# Reading a nanobody interface: the putative pre-16S rRNA nuclease

The target, a putative bacterial pre-16S rRNA nuclease: MGRILAIDFGKKHIGLAVSDETKTIATGLDTLSYHNKKEVIEKLKQIVKDKEVEKIVLGYPISMSGKITKIGLEVLEFKKFLEQNLSLKIELLDERLTTEISKRIVEQVRRKPTPPKALLDKLSAIIMLQDYLSQIKK

The starting nanobody: QVQLQESGGGLVQAGGSLRLSCAGSGRLDDFVYVAWFRQAPGKEREFVSSIYIIFGKTVYRDSVKGRFTIARDNAANAVYLQMNSLKPEDTAVYYCAAQDLRTFKLYWGQGTQVTVSS

This is the structural model for those sequences.
Amino acid sequence: MGRILAIDFGKKHIGLAVSDETKTIATGLDTLSYHNKKEVIEKLKQIVKDKEVEKIVLGYPISMSGKITKIGLEVLEFKKFLEQNLSLKIELLDERLTTEISKRIVEQVRRKPTPPKALLDKLSAIIMLQDYLSQIKK
Amino acid sequence: QVQLQESGGGLVQAGGSLRLSCAGSGRLDDFVYVAWFRQAPGKEREFVSSIYIIFGKTVYRDSVKGRFTIARDNAANAVYLQMNSLKPEDTAVYYCAAQDLRTFKLYWGQGTQVTVSS
């Protein structure tokens, strides 16, 4: 009985969330800096082992026209990197809806002292994973 | 260090209602989510319901949808679980859990007994 790990790939940071063993609730994990690929993959290997992860879902930004963006190409390269280093199935998830939800959260949080961007980075992987878990539980 | 305390458990007849409360030493806005889990004797702990504090999303185990409601009470700095139409299979110790937004550490309360008699 394995867990699902969600990865929200970004230019500066990688957002992480993991499901419980029943794939019902998404729990956030510490973000990773993307500066050092060796460090990223070593940390991901440890998470996969410690949480008994069976599947990775990776956010994939698609433009509304369906064309591959620059960030989308970087996500595809990151997917290949993960596949070379991990023995897990990696599924791409469409982030278009998650991005809109995140924008609404930023608008609500701007009334708080916490910087909106930092909070958004923490929450984006959680939102994506929770939405995914809700879909597969139907 | 976050400390969580459950209250509101007890004995109730089938079809009755109970309201559980989870109060903590920190502000609710410092959490990613607050959730309820339960554990019956000889069984594994299972998820019941959660509320994601910042964006208000609620999640329910299928067997409690329509009967249980989770909500925040900002004045009390607490989360409550309203349990209606209780059934004997709802009998368990109910635990509050919260994930700290800053550290992502998961904190647990000590639990409150809910017993539903036929």
């Amino acid at each position: 009985m394995g867990r699902i790990l969600a990865i929200d790939f970004g230019k500066k940071h990688i957002g992480l969330a993991v499901s419980d063993e029943t794939k019902t609730i998404a729990t956030g994990l510490d973000t990773l800096s993307y500066h050092n690929k060796k460090e990223v993959i070593e940390k991901l290997k440890q998470i996969v082992k410690d949480k008994e992860v069976e599947k990775i879902v990776l956010g994939y930004p698609i433009s509304m026209s369906g064309k591959i963006t620059k960030i989308g190409l970087e996500v595809l390269e990151f997917k290949k990197f993960l596949e070379q280093n991990l023995s897990l199935k990696i599924e791409l998830l469409d982030e278009r809806l998650t991005t809109e939800i995140s924008k609404r959260i930023v608008e609500q949080v701007r009334r708080k002292p916490t910087p909106p961007k930092a909070l958004l980075d923490k929450l984006s992987a959680i939102i994506m994973l929770q939405d995914y878990l809700s879909q597969i539980k139907k | 260090q976050v400390q969580l305390q459950e209250s509101g458990g007890g004995l109730v007849q089938a079809g009755g209602s109970l309201r559980l409360s989870c109060a903590g030493s920190g502000r609710l806005d410092d959490f990613v989510y607050v959730a309820w889990f339960r554990q019956a004797p000889g069984k594994e702990r299972e998820f019941v319901s959660s509320i994601y504090i910042i964006f208000g999303k609620t999640v329910y185990r299928d067997s409690v949808k329509g009967r249980f409601t989770i909500a925040r009470d900002n004045a009390a700095n607490a989360v409550y679980l309203q349990m209606n139409s209780l059934k004997p299979e709802d009998t368990a110790v109910y635990y509050c859990a919260a994930q700290d937004l800053r550290t992502f550490k998961l904190y647990w309360g000590q639990g409150t007994q809910v017993t539903v008699s036929s």

The site combines a loop and strand, around target T24 to D30, with helices bearing hydrophobic I105, L119, L123, I126 and I127 beside polar K122 and Q130. The binder meets the loop and strand with Y33 in CDR1, framework F47 and part of CDR3, while CDR2 mostly faces the helices. Numbering is sequential along each chain, following no antibody scheme.

Every structure and outcome here is computed, and none is measured. Each candidate is made from the best design so far, called the baseline, and compared with it.

## T103I+F104Y

Briefly, what does T103I+F104Y do to binding? It is predicted to impair it severely. In CDR3, T103 grazes target D30, and F104 rests against target G28, L29 and K122. The candidate cannot be placed reliably, so its contacts offer no explanation.

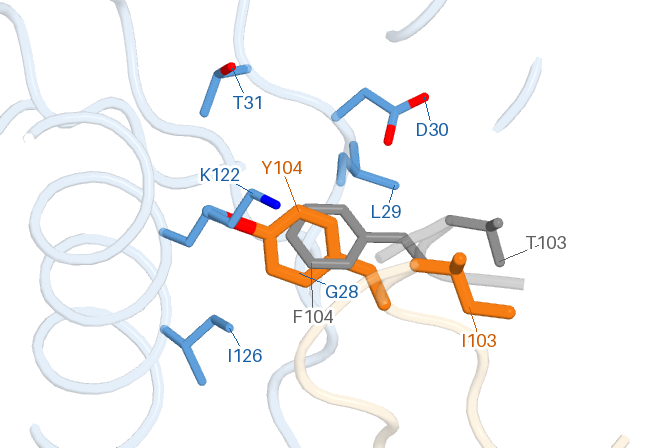
T103I+F104Y near target G28, L29, D30 and K122, with old side chains gray, new ones orange and target residues blue. These views use one predicted model apiece and draw its polar contacts as dashes; the discussion ignores those that don't recur across predictions.

## Y33D+F55Y

Any binding benefit from Y33D+F55Y? None: it is a large predicted liability. Binder Y33 lies against target I25 and T27 and hydrogen-bonds to the latter, while F55 in CDR2 meets target I105 and I127. No dependable pose remains, perhaps because a short, charged aspartate covers I25 poorly.

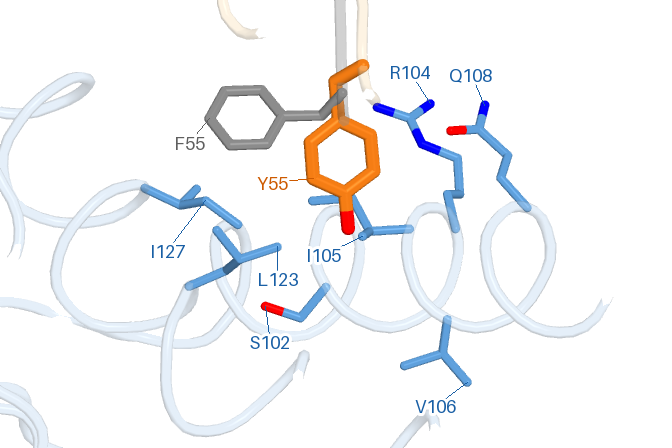
F55Y overlaid on the baseline pose, near target I105 and I127.

## I54Y+F104K

Does I54Y+F104K make the binder stick better? Yes, predicted binding improves. In CDR2, I54 reaches only target L123, whereas Y54 spans V109, L119 and L123. Binder K104 keeps target G28 and L29 but gives up K122, and binder V32 gains target L123 and I126. Broader coverage of the hydrophobic helices plausibly helps, though neither mutation is tested alone. Both enter the baseline.

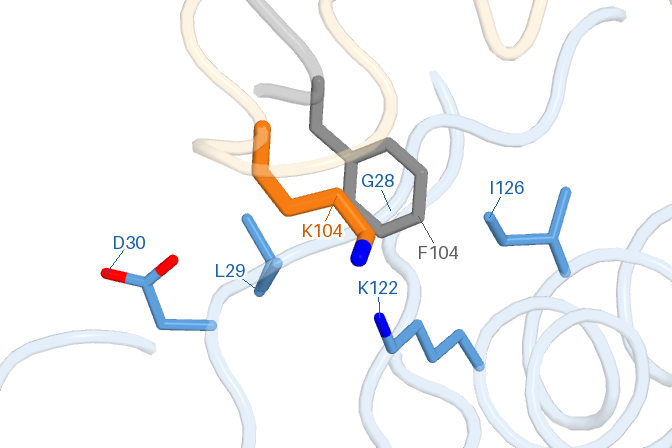
F104K beside target G28, L29 and K122.

## S50T+Y54F

What is the likely effect of S50T+Y54F? A large loss in predicted binding, with no reliable placement. In CDR2, S50 sits against target I25, where threonine's extra methyl may not fit. Phenylalanine removes the hydroxyl from the ring lying on target V109, L119 and L123. Either change could be responsible.

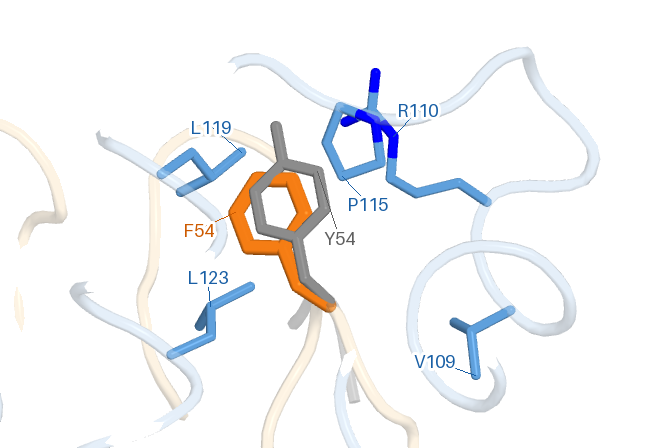
Y54F beside target V109, L119 and L123.

## F55Y+L106M

True or false: F55Y+L106M weakens binding? False, the modelled binding grows stronger. Binder Y55 keeps target I127, trades I105 for I101 and adds Q130, a polar neighbour that may suit its hydroxyl. In CDR3, M106 brushes target T27, where leucine has no lasting contact. Both mutations carry forward, and Y33D now looks the likelier culprit in Y33D+F55Y.

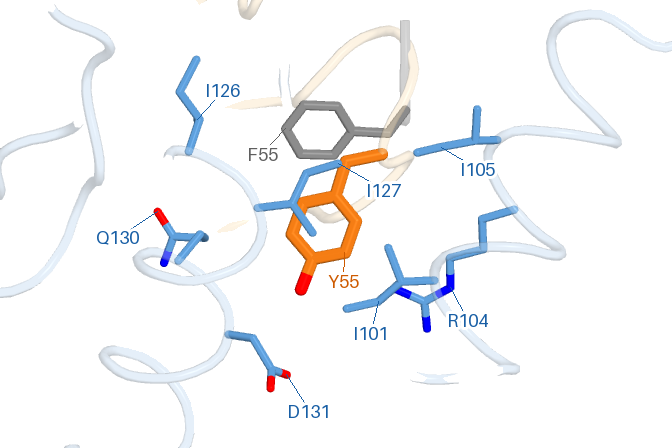
F55Y among target I101, I127 and Q130.

## Y52F+T58K

How does Y52F+T58K affect binding? It sharply impairs it in the prediction. In CDR2, F52 still lies against target I126 and Q130, but loses tyrosine's hydrogen bonds to Q130 and the A26 backbone. Neither residue at binder position 58 steadily touches the target. The lost bonds are tempting to blame, but this pair cannot separate them from an indirect effect of lysine.

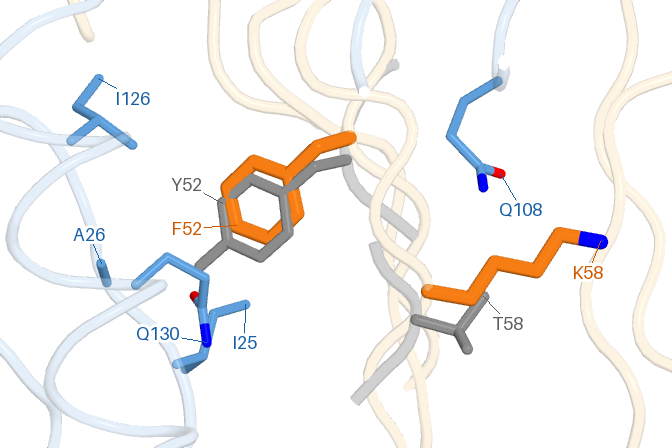
Y52F+T58K with target A26, I126 and Q130.

## A35L+Y55V

Is anything gained from A35L+Y55V? No, it is a major computed liability, leaving no trustworthy pose. Binder A35 in CDR1 only skims target I25 and may lack room for leucine. Valine may also be too short to replace Y55 across target I101, I127 and Q130.

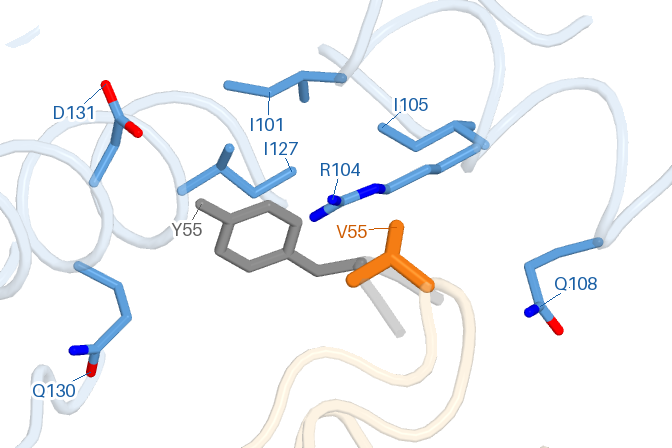
Y55V overlaid on the baseline pose, near target I101, I127 and Q130.

## Y33M+Y55L

Would you expect Y33M+Y55L to tighten binding? The prediction makes it much worse. The mutations remove the ring on target I25 and T27, its hydrogen bond, and the ring on target I101, I127 and Q130. Without a credible pose, we cannot tell which loss matters.

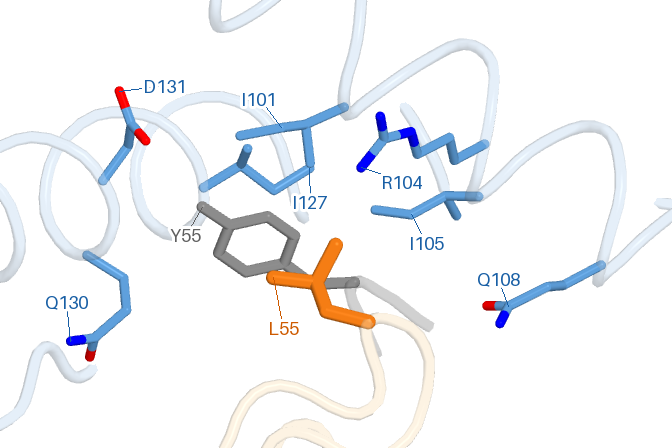
Y55L near target I101, I127 and Q130.

## A35M+Q99S

What should we expect from A35M+Q99S? A steep loss in modelled binding, and an uncertain placement. Binder Q99 in CDR3 touches target G28 and hydrogen-bonds to its backbone, which serine may be too short to reach. Methionine, like leucine before it, adds bulk at position 35 near target I25.

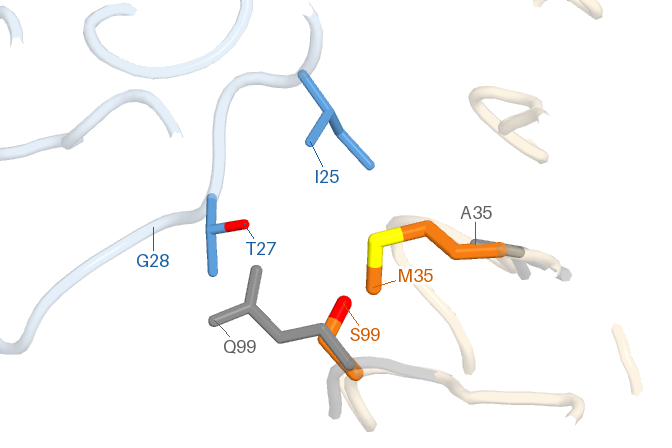
A35M+Q99S overlaid on the baseline pose, near target I25, T27 and G28.

## Y52F+R102D

True or false: Y52F+R102D makes a weaker binder? False, it is predicted to make a stronger one. Binder F52 again loses its hydrogen bonds and keeps target I126 and Q130, but now adds I25. In CDR3, R102 has no stable partner, whereas D102 forms a salt bridge with target K122.

Since Y52F appears in both a loss and a gain, its partner mutation probably decides the result, and matching opposite charges is a plausible benefit here. Both mutations join the baseline.

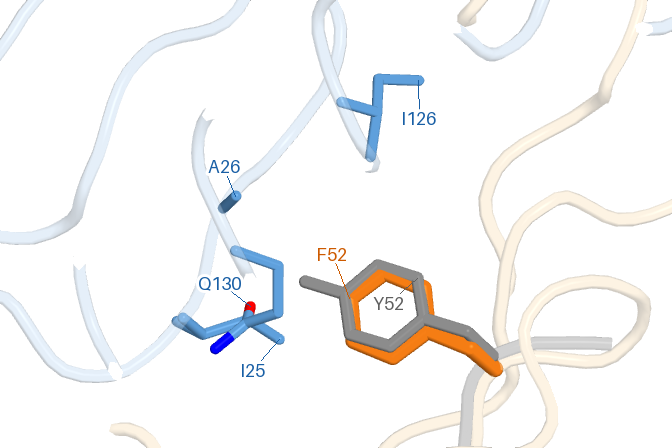
Y52F among target I25, A26, I126 and Q130.

## Y33E+T103K

Briefly, what becomes of binding with Y33E+T103K? It is badly impaired in the model, with no convincing pose. Glutamate puts a charge where Y33 covers target I25 and T27, echoing the aspartate result. Lysine at binder position 103 might seem suited to nearby target D30, but any attraction fails to rescue the pair.

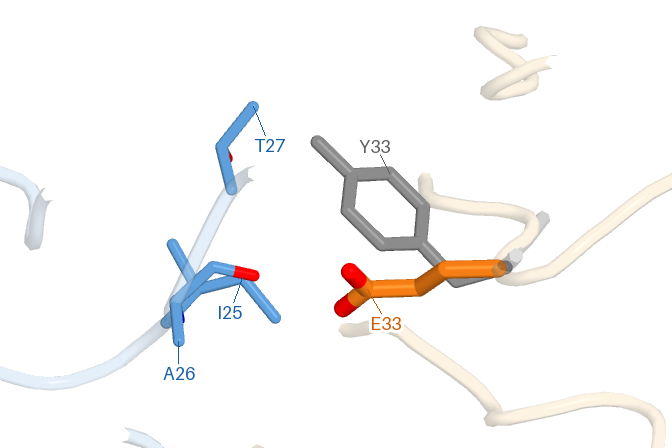
Y33E overlaid on the baseline pose, beside target I25, A26 and T27.

## Y54F+V59M

Any benefit from Y54F+V59M? None: the predicted cost is large, and the pose is unresolved. Methionine may crowd the spot where V59 in CDR2 meets target T24 and Q130. This second setback involving Y54F suggests that the hydroxyl matters, although Y54's contacts with target V109, L119 and L123 include no hydrogen bond to explain why.

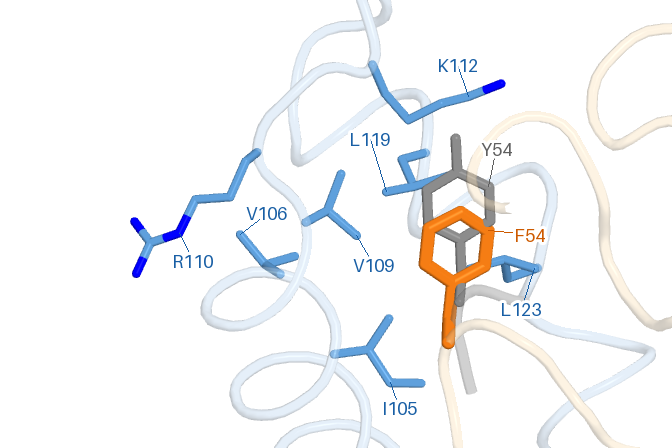
Y54F near target V109, R110, L119 and L123.

## Y54L+M106H

Does Y54L+M106H help the binder hold on? No, computed binding is far worse. Binder L54 retains target V109 and L119 but loses L123, while H106 brushes target T27 much as methionine does. Binder Y33 also stops packing against T27. Thinner coverage of both helix and strand may explain the drop.

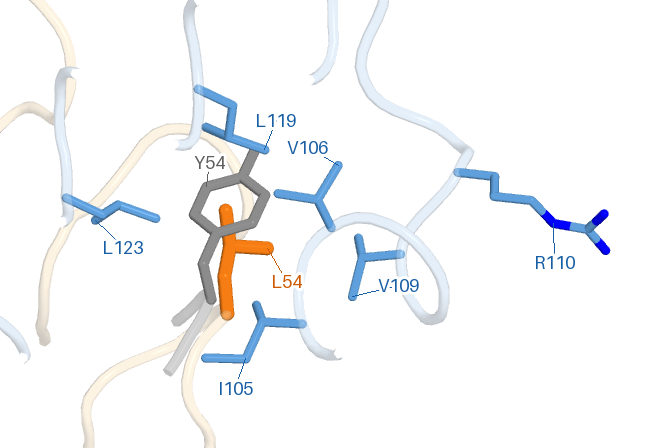
Y54L beside target V109, L119 and L123.

## Y33M+Y55F

What is Y33M+Y55F likely to do? No real change in binding is predicted, so the baseline stays. Binder M33 covers target I25 and T27 without the hydrogen bond. Y55, which in this baseline meets target I105, I127 and Q130, loses only Q130 on becoming phenylalanine. Methionine is therefore tolerable at 33, and its earlier failure may reflect a different partner mutation or baseline.

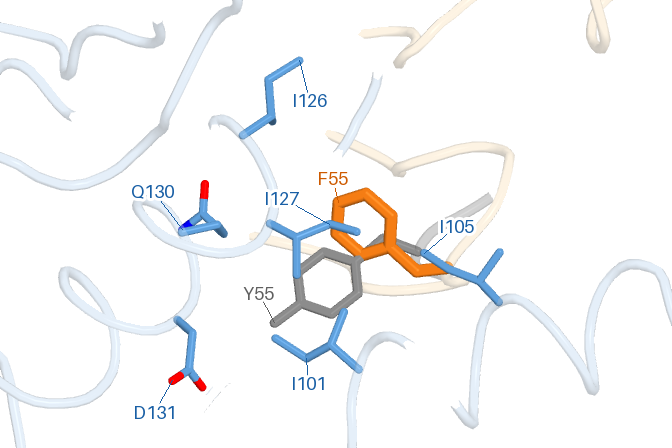
Y55F near target I105, I127 and Q130.

## Y55L+K104Y

True or false: Y55L+K104Y loosens the binder's hold? False, predicted binding barely shifts, and the baseline is retained. Binder L55 keeps target I105 and I127 and exchanges Q130 for I101. Binder Y104 preserves lysine's current contacts, lying on target G28 and L29 and hydrogen-bonding to the K122 backbone. Both positions seem to accept different side chains that do similar work.

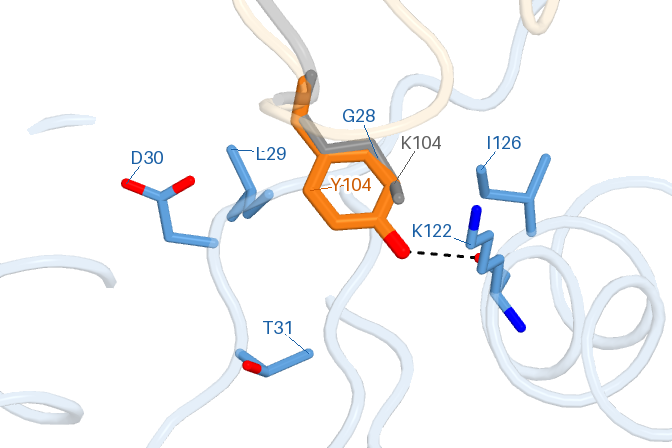
K104Y beside target G28, L29 and K122.

## S50F+Y54W

In short, how does binding fare with S50F+Y54W? It is heavily impaired in the prediction, with no secure placement. Binder S50, now just grazing target I25, gains a ring, and the ring on target V109, L119 and L123 grows larger. Crowding at either position is a reasonable guess.

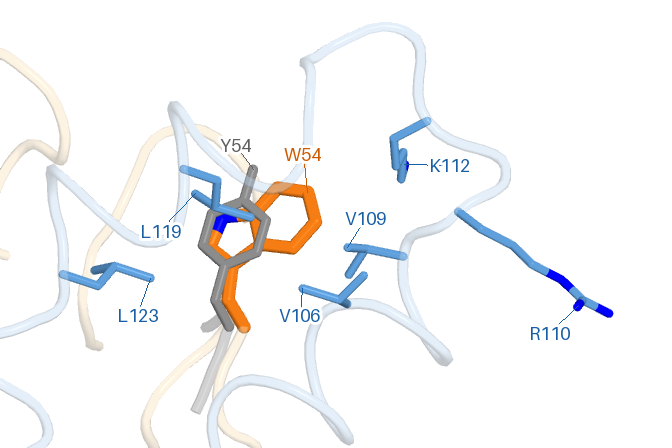
Y54W near target V109, L119 and L123.

## L101I+T103P

Does L101I+T103P offer any advantage? None: it is a serious predicted liability and leaves the pose in doubt. Binder L101 nestles against target L119, K122 and L123, a fit that isoleucine's different branching could disturb. Proline at 103, near target D30, could reshape CDR3 right beside the salt bridge.

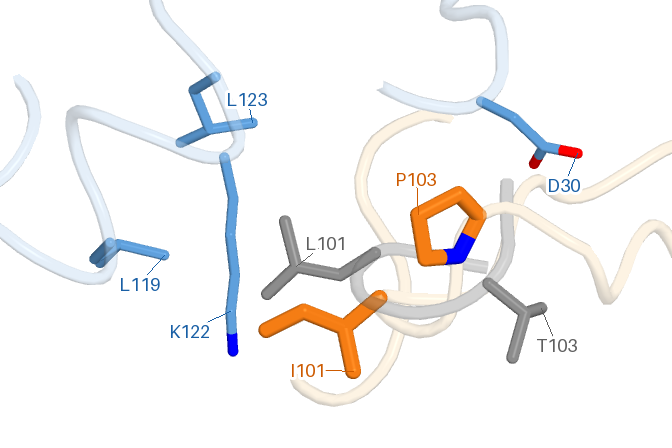
L101I+T103P overlaid on the baseline pose, near target D30, L119, K122 and L123.

## Y54S+V59H

Will the binder stick better with Y54S+V59H? No, modelled binding is much worse, and no reliable complex emerges. Serine probably cannot span target V109, L119 and L123 as tyrosine does. Histidine also brings a larger, more polar group to valine's place against target T24 and Q130.

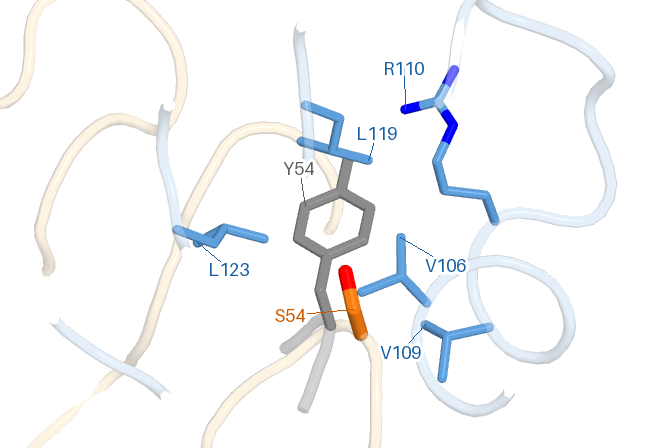
Y54S overlaid on the baseline pose, near target V109, L119 and L123.

## The resulting design

The best design overall is Y52F+I54Y+F55Y+R102D+F104K+L106M, with a confidently modelled interface and far better predicted binding than the start.

Its sequence: QVQLQESGGGLVQAGGSLRLSCAGSGRLDDFVYVAWFRQAPGKEREFVSSIFIYYGKTVYRDSVKGRFTIARDNAANAVYLQMNSLKPEDTAVYYCAAQDLDTKKMYWGQGTQVTVSS

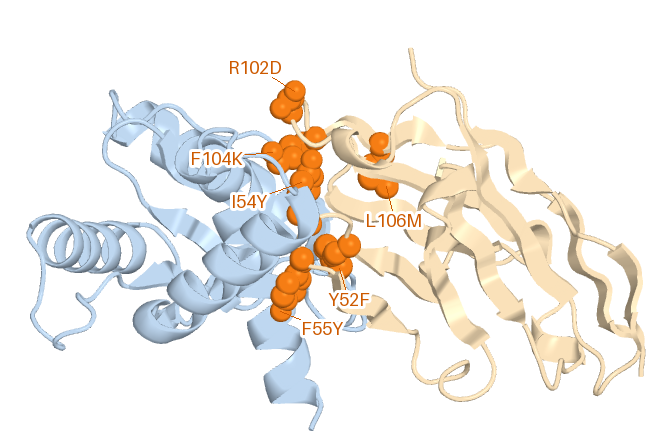
The whole final complex, with the target pale blue, the binder pale orange and side chains that differ from the start as orange spheres.

## What does this target want?

Because the mutations come in pairs, preferences at single positions are inferences. On the target's helices, the predictions favor broad hydrophobic coverage: tyrosine at binder position 54 over V109, L119 and L123, an aromatic ring at 52 against I126 and Q130, and leucine at 101 against L119, K122 and L123. Binder position 55 takes tyrosine, phenylalanine or, in one setting, leucine against target I105 and I127.

Along the loop and strand, they favor a sizeable uncharged residue at binder position 33 over target I25 and T27, and a long side chain such as lysine or tyrosine at 104 over target G28 and L29. The favored polar links are binder Q99 to the target G28 backbone and binder D102 to target K122. In the final model, binder K57 also hydrogen-bonds to target S134 and binder D62 pairs with target K137, though neither is varied.

The predictions disfavor candidates that put an acid at binder position 33, replace Y54 or T103, or enlarge A35, S50 or V59. They favor keeping those last three small, covering the hydrophobic surface, and offering target K122 an opposite charge.